Side-chain chemistry in the design of a minibinder against a HIT domain-containing protein

A surface that mixes charged and greasy side chains poses an awkward chemical problem: a binder must cover the nonpolar groups without stripping water from charges it cannot compensate. The site considered here, on a HIT domain-containing protein from the Microgenomates group, was of this kind, with isoleucines lying among acidic, basic and neutral polar residues in helices and loops. No binding measurements entered this work, and every structure and outcome was computed.

The target sequence was: MCDFCDNNILQKQSLFFNDIAGFIYPRKPVIFGHVMLVPKRHVEYFYDLTDIEIIEMRNLIKKLFEGFKNIHHATGFNLFTNNGQKADQHIPHVHWQIFMRFNNEKYSPYDVLNGKIDRENISSLDKEWEKRKDRIAKLIKH

The starting minibinder, of 63 residues, was: MSLEERIEETIKKAKKEGKKKGYDPVLTEVARSDKKYVTVAMLFKDSKDPNNWLAKAFRVPIN

Predicted complex (target, then binder):
Amino acid sequence: MCDFCDNNILQKQSLFFNDIAGFIYPRKPVIFGHVMLVPKRHVEYFYDLTDIEIIEMRNLIKKLFEGFKNIHHATGFNLFTNNGQKADQHIPHVHWQIFMRFNNEKYSPYDVLNGKIDRENISSLDKEWEKRKDRIAKLIKH
Amino acid sequence: MSLEERIEETIKKAKKEGKKKGYDPVLTEVARSDKKYVTVAMLFKDSKDPNNWLAKAFRVPIN
Repeated sequence: MCDFCDNNILQKQSLFFNDIAGFIYPRKPVIFGHVMLVPKRHVEYFYDLTDIEIIEMRNLIKKLFEGFKNIHHATGFNLFTNNGQKADQHIPHVHWQIFMRFNNEKYSPYDVLNGKIDRENISSLDKEWEKRKDRIAKLIKH
Repeated sequence: MSLEERIEETIKKAKKEGKKKGYDPVLTEVARSDKKYVTVAMLFKDSKDPNNWLAKAFRVPIN
């Protein structure tokens, strides 16, 4: 059973799910606005997503970004998905990586990924992680 | 009742319920979700706002 199908992981890390898809908060977010979007169904590759899954996942991104824009002044986002182990797909379940972006950033999420900036030491074991997760979850609930 | 008949009845009921709430059906997809169930996924458009969508899914027992 993969992590994104695991009820214990989803109970801890889920930001929002509907019948089709939902957002998961990473255990060690790269930046505050780092989220993952996954189909509820166990699907390994991007091209095996159904038309309804693609459409609904796009709609969910729009809703979340509007919340980030209105509350946290986000000005854009990155969207990518890794397919295949050599392409850094470490969980065999489609997940779209999203980085919310802000005009006043001191560094980009890619500076963290490339090792130029140390990742903040906050994980799913910390109260601050839960606080940030709850703030993000409030942006999509409706 | 056959699986196909149960799927069609599920779709029929969902369309009827959606229309009562002001949502018009747009797309329906059927996919195997696991060994026991088929998933019927449906998209609806809000009759008053075509940019507003509602996504629903229903699990139909294979046996």

A script chose the swaps, and each variant was made from, and compared with, the best design so far, called the incumbent. All swaps were in the binder. The starting design, which was the first incumbent, could not be placed on the target with confidence.

Incorporating E to W at position 29 and A to G at position 41 was predicted to reduce affinity. The swaps put a bulky ring on the binder's first strand and removed a methyl group from its second. Neither design had a reliable pose, so the loss could not be traced to a contact or to one swap.

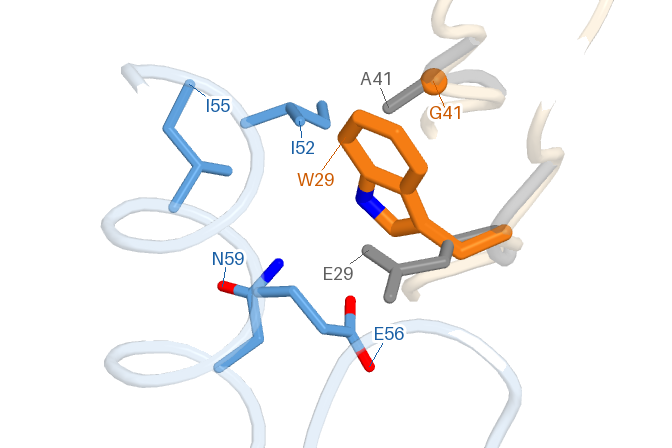
E to W at position 29 and A to G at position 41 near target I52, I55, E56 and N59, with the old binder laid onto the new pose and old side chains gray, new ones orange and target residues blue. Throughout, dashed lines are the polar contacts of just the one model drawn; the text counts only contacts that most of the models share.

For L to E at position 43, the computed outcome was a binder likely looser than the incumbent. A nonpolar side chain on the second strand became an acid, which is generally costly to bury, but the placement remained too uncertain to show whether that mattered.

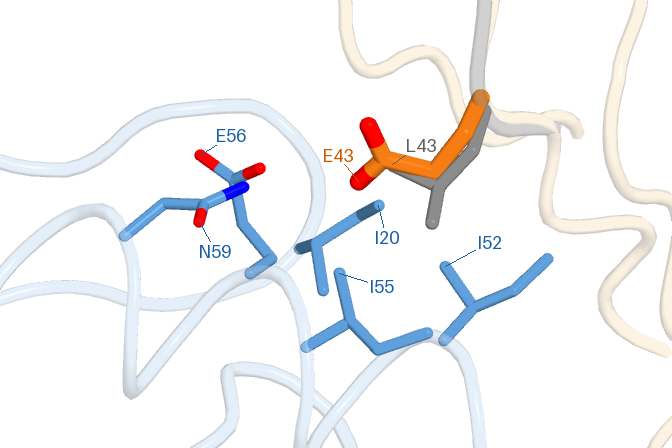
L to E at position 43, with target I20, I52, I55, E56 and N59.

Relative to the incumbent, R to E at position 32 with A to R at position 55 weakened the predicted association. A loop charge was reversed and a positive charge added to the third strand. No dependable contacts emerged to explain the result.

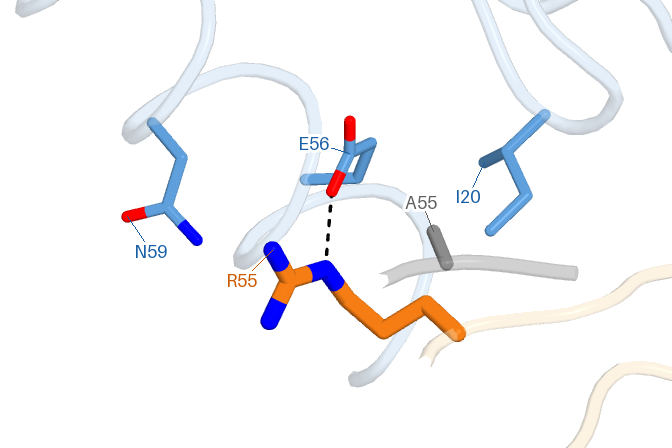
A to R at position 55, with target I20, E56 and N59.

Swapping L to V at position 43 left a weaker binder in the prediction. Valine kept the second strand nonpolar and generally suits strands, but it is shorter than leucine. Lost reach was a possible cause, although the pose was still unresolved.

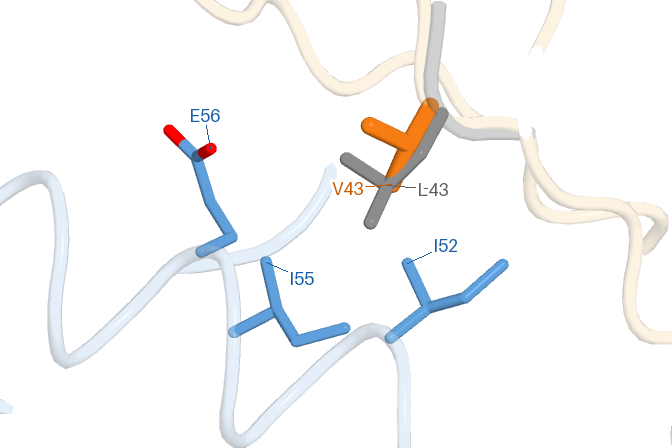
L to V at position 43, with target I52, I55 and E56.

Incorporating A to R at position 41 was predicted to leave affinity about the same. Contacts could now be read, however: the new arginine on the second strand lay against target I20 and I52 and formed a salt bridge with target E53. It also came close to the target's own R41, and repulsion between the two may have offset the gains. The swap was not retained.

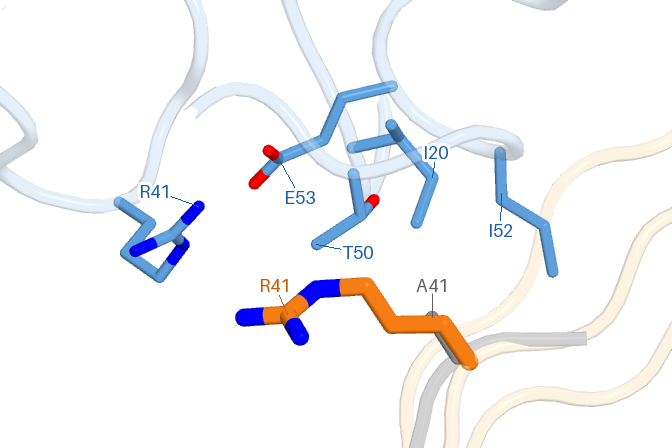
A to R at position 41, with target I20, R41, T50, I52 and E53.

With A to D at position 57, the modelled binder was likely looser than the incumbent. This third-strand position gained both bulk and negative charge, but with no trustworthy pose before or after, the cause stayed open.

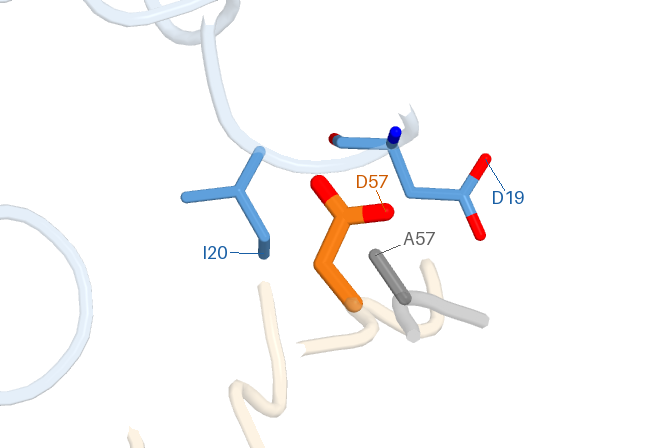
A to D at position 57, with target D19 and I20.

Compared with the incumbent, E to R at position 29 together with L to F at position 43 weakened the modelled association. The charge reversal and the larger nonpolar side chain, on the first and second strands, produced no settled placement, and their effects could not be separated.

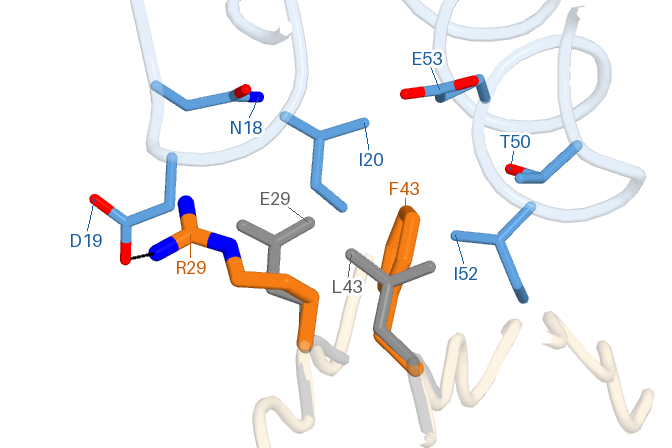
E to R at position 29 and L to F at position 43 near target D19, I20, T50, I52 and E53, with the old binder laid onto the new pose.

Changing E to Y at position 29 was expected to leave a weaker binder. Because this swap stood alone, it showed that an aromatic ring was a poorer choice than glutamate on this part of the first strand, though the uncertain pose did not reveal why.

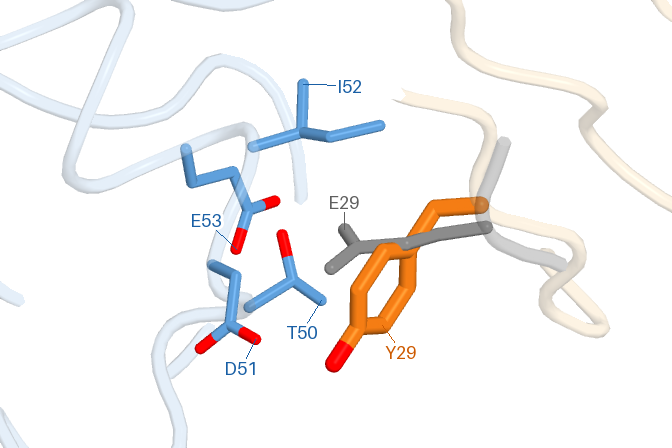
E to Y at position 29, with target T50, D51, I52 and E53.

Incorporating A to G at position 57 was predicted to boost affinity, and this variant became the incumbent. It had a credible pose, in which the backbone of G57 hydrogen-bonded to target D19. Glycine has no side chain, so it probably let the third strand approach the target loop more closely than alanine or aspartate allowed. In the same pose, binder E29 and A41 rested on target I52, and binder L43 on I52 and I55, which suggested why an acid or a shorter side chain had fared poorly at position 43.

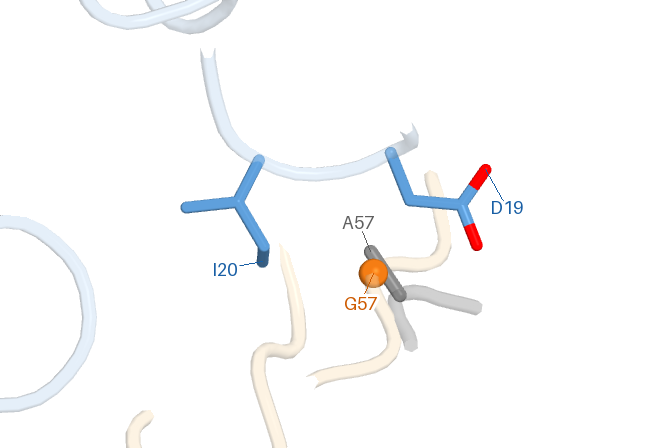
A to G at position 57, with target D19 and I20.

For E to Q at position 29 with A to T at position 31, the prediction was a binder likely looser than the incumbent. Binder E29 had hydrogen-bonded to target T50 and to the backbone of D51 and I52, packing against all three, while binder A31 lay on target R41. With both first-strand residues changed, the pose became unreliable. Losing the carboxylate or crowding the arginine could each have been responsible.

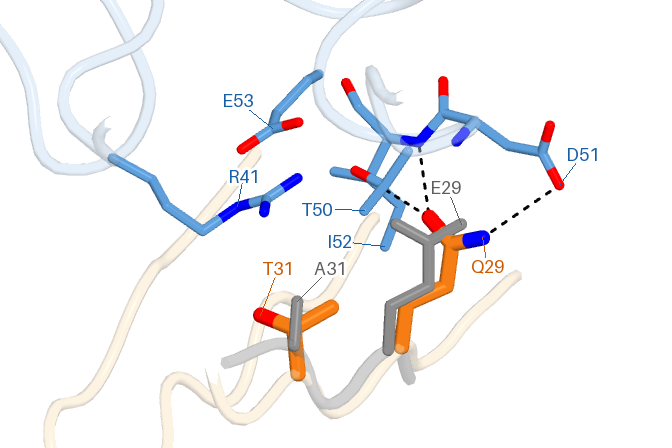
E to Q at position 29 and A to T at position 31, with target R41, T50, D51, I52 and E53.

Relative to the incumbent, E to N at position 29 greatly weakened the predicted association. The defined pose disappeared, and with it the glutamate's hydrogen bonds. Target D51 and I52 lie at the start of a helix, where exposed backbone NH groups favor a negatively charged acceptor. Binder E29 plausibly served as such a cap despite the nearby charge of D51, a role that the shorter, neutral asparagine would fill poorly.

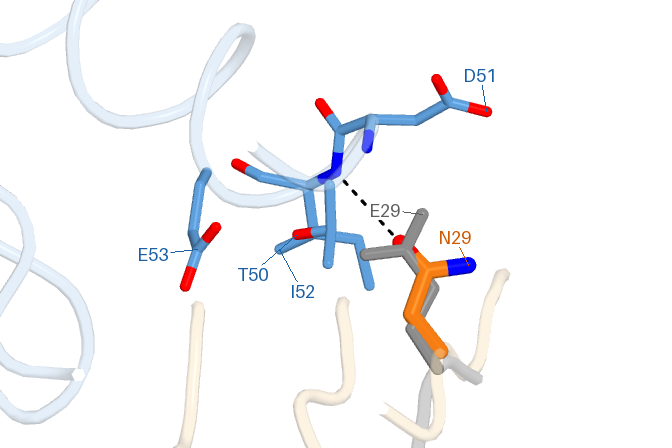
E to N at position 29, with target T50, D51, I52 and E53.

Pairing E to D at position 29 with L to Y at position 43 left a weaker binder in the model, again without a secure placement. Aspartate kept the charge but may have fallen short of the target backbone, while tyrosine put a larger, more polar group where leucine had met target I52 and I55. Either could account for the loss.

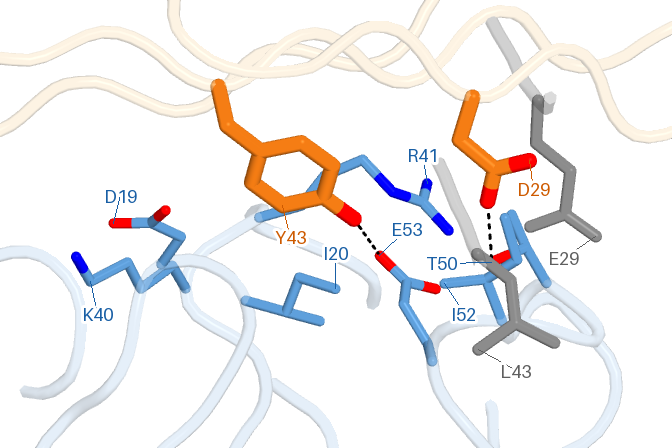
E to D at position 29 and L to Y at position 43, with target D19, I20, R41, T50, I52 and E53.

Incorporating T to I at position 28 was not predicted to alter affinity appreciably. Both residues only grazed target I52. Neighbors along a strand point in opposite directions, so this side chain probably faced away from the surface used by binder E29. Threonine was kept.

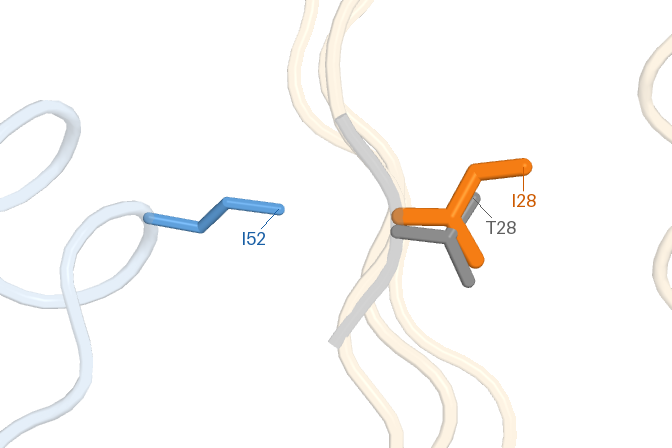
T to I at position 28, with target I52.

For A to F at position 41, the computed outcome was a binder likely far tighter than the incumbent, which it replaced. Alanine had reached only target I52, whereas the ring packed against target I20, R41, T50, I52 and E53. It apparently filled the space between the isoleucines and the neighboring polar side chains. Arginine had reached into the same area on the starting design, but phenylalanine offered a broad nonpolar face without setting a positive charge beside target R41.

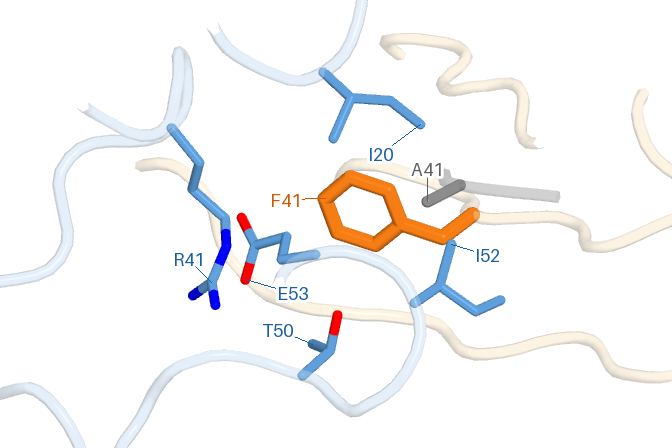
A to F at position 41, with target I20, R41, T50, I52 and E53.

Against that incumbent, K to R at position 56 strengthened the predicted association and was carried forward. The third-strand lysine had already formed a salt bridge with target D19. Arginine preserved it and also packed against that residue, perhaps because its flat guanidinium group engages a carboxylate more broadly than an amine does.

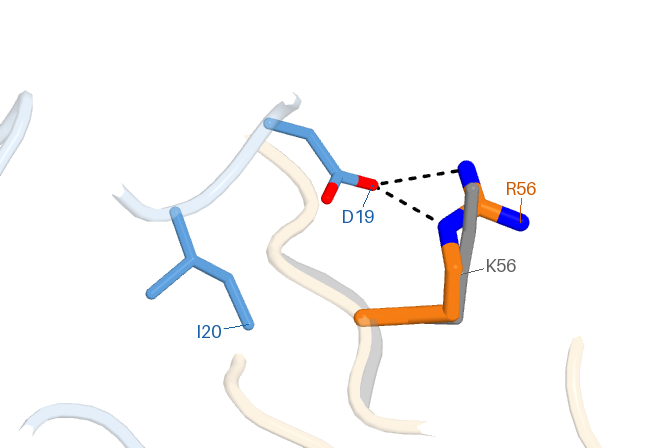
K to R at position 56, with target D19 and I20.

Swapping E to K at position 8 left an about equally good binder in the prediction. The position lay on the binder's first helix, and neither residue made a persistent contact with the target, which probably explained why reversing the charge mattered so little. The incumbent stayed.

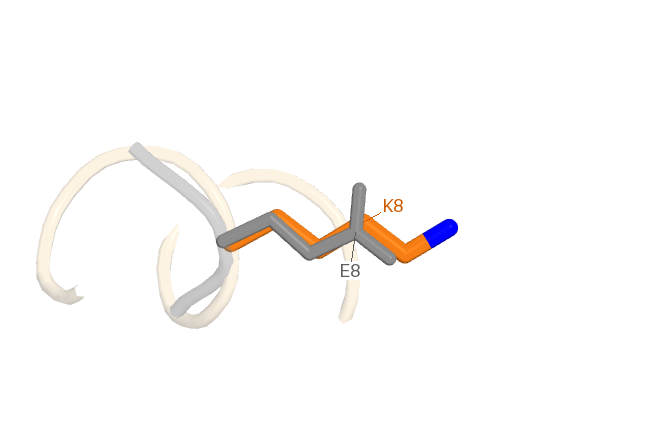
E to K at position 8, with no target residue near enough to be drawn.

Incorporating L to K at position 27 and T to D at position 39 was predicted to boost affinity, and both entered the incumbent. On the first strand, lysine kept leucine's packing on target I52 and added packing and a salt bridge with target D51. On the second, aspartate lay against target R41, which threonine had only brushed. Binder R59 also gained a hydrogen bond to the backbone of target K40. Each new charge sat beside an opposite one, but neither swap was tested alone, so the credit belonged to the pair.

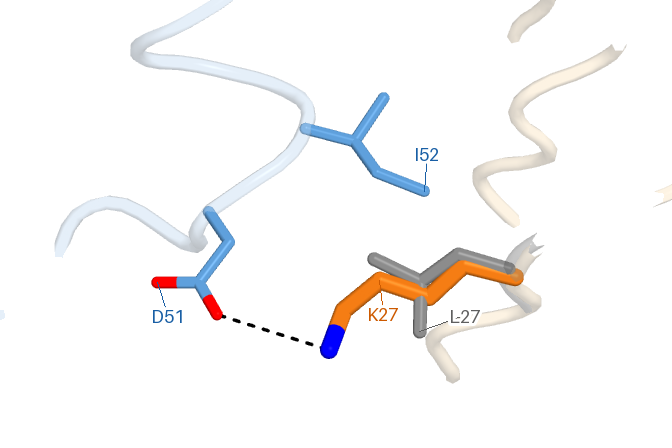
L to K at position 27, with target D51 and I52.

With E to I at position 29 and L to F at position 43, the modelled binder was likely far looser than the incumbent and could no longer be placed reliably. Isoleucine's side chain could not replace the glutamate's hydrogen bonds at target T50, D51 and I52, and phenylalanine may have fitted poorly against target I52 and I55. The result agreed with the earlier losses at both positions without isolating either.

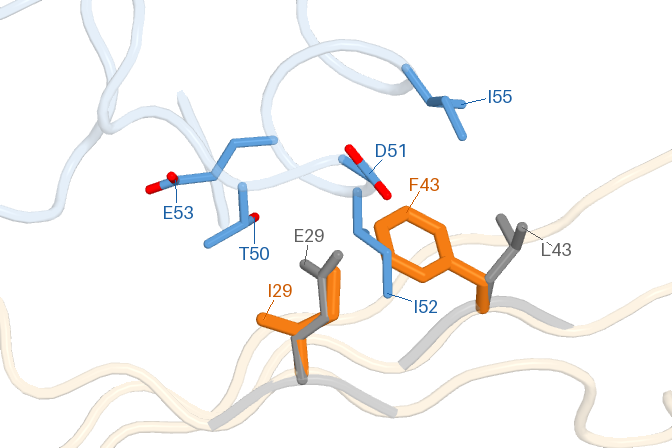
E to I at position 29 and L to F at position 43 near target T50, D51, I52, E53 and I55, with the variant laid onto the earlier design's pose.

Relative to the incumbent, D to K at position 39 with G to A at position 57 greatly weakened the predicted association. Lysine gave up the packing on target R41 and instead hydrogen-bonded to the backbone of target D19. Alanine pressed on target D19 and I20, and glycine's backbone hydrogen bond was gone. Binder F41 also lost contact with target R41, binder R56 its salt bridge to D19, and binder R59 its bond to K40. Charge repulsion, the restored methyl group or both may have shifted the strands, and the variant was set aside.

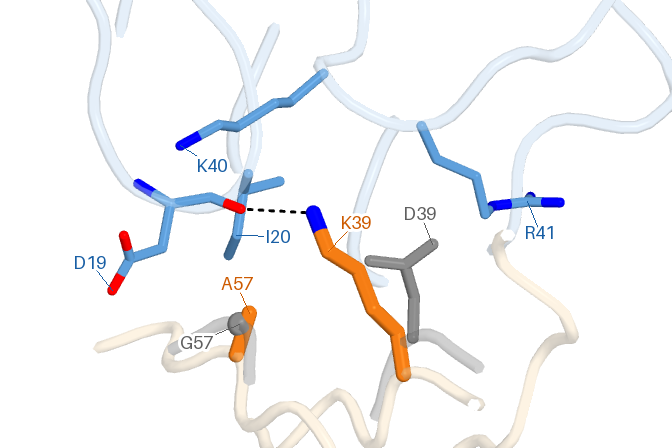
G to A at position 57 and D to K at position 39, with target D19, I20, K40 and R41.

The best design overall therefore carried K27, D39, F41, R56 and G57. It had a confidently modelled interface and was predicted to bind far better than the start.

Its sequence was: MSLEERIEETIKKAKKEGKKKGYDPVKTEVARSDKKYVDVFMLFKDSKDPNNWLARGFRVPIN

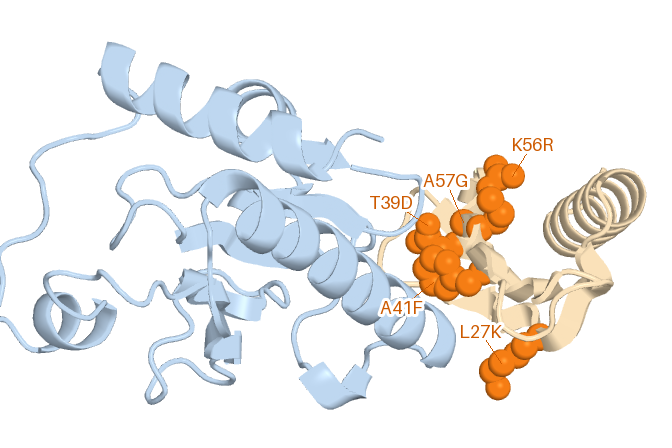
The whole final complex, with the target pale blue, the binder pale orange and the side chains that differ from the start as orange spheres.

Taken together, the predictions favored a binder sheet that covered the target's isoleucines and met the surrounding polar groups precisely. The core called for phenylalanine at binder position 41, spanning target I20 and I52, and leucine at 43, against I52 and I55. Glutamate at 29 bonded to target T50 and the backbone of D51 and I52, and every variant replacing it fared worse. Beside target D19, the preference was for glycine at 57 and arginine at 56. Lysine at 27 by target D51 and aspartate at 39 by target R41 were favored as a pair.

Other contacts were modelled but never tested singly: binder A31 on target R41, S33 on R41 and H42, W53 on I55 and N59, A55 on E56, and R59 on the backbone of K40. The swaps at binder positions 8 and 28 made little difference. The predictions argued against giving up the glutamate at 29, shortening or charging the leucine at 43 and adding a side chain at 57, and, more tentatively, against placing positive charge next to target R41.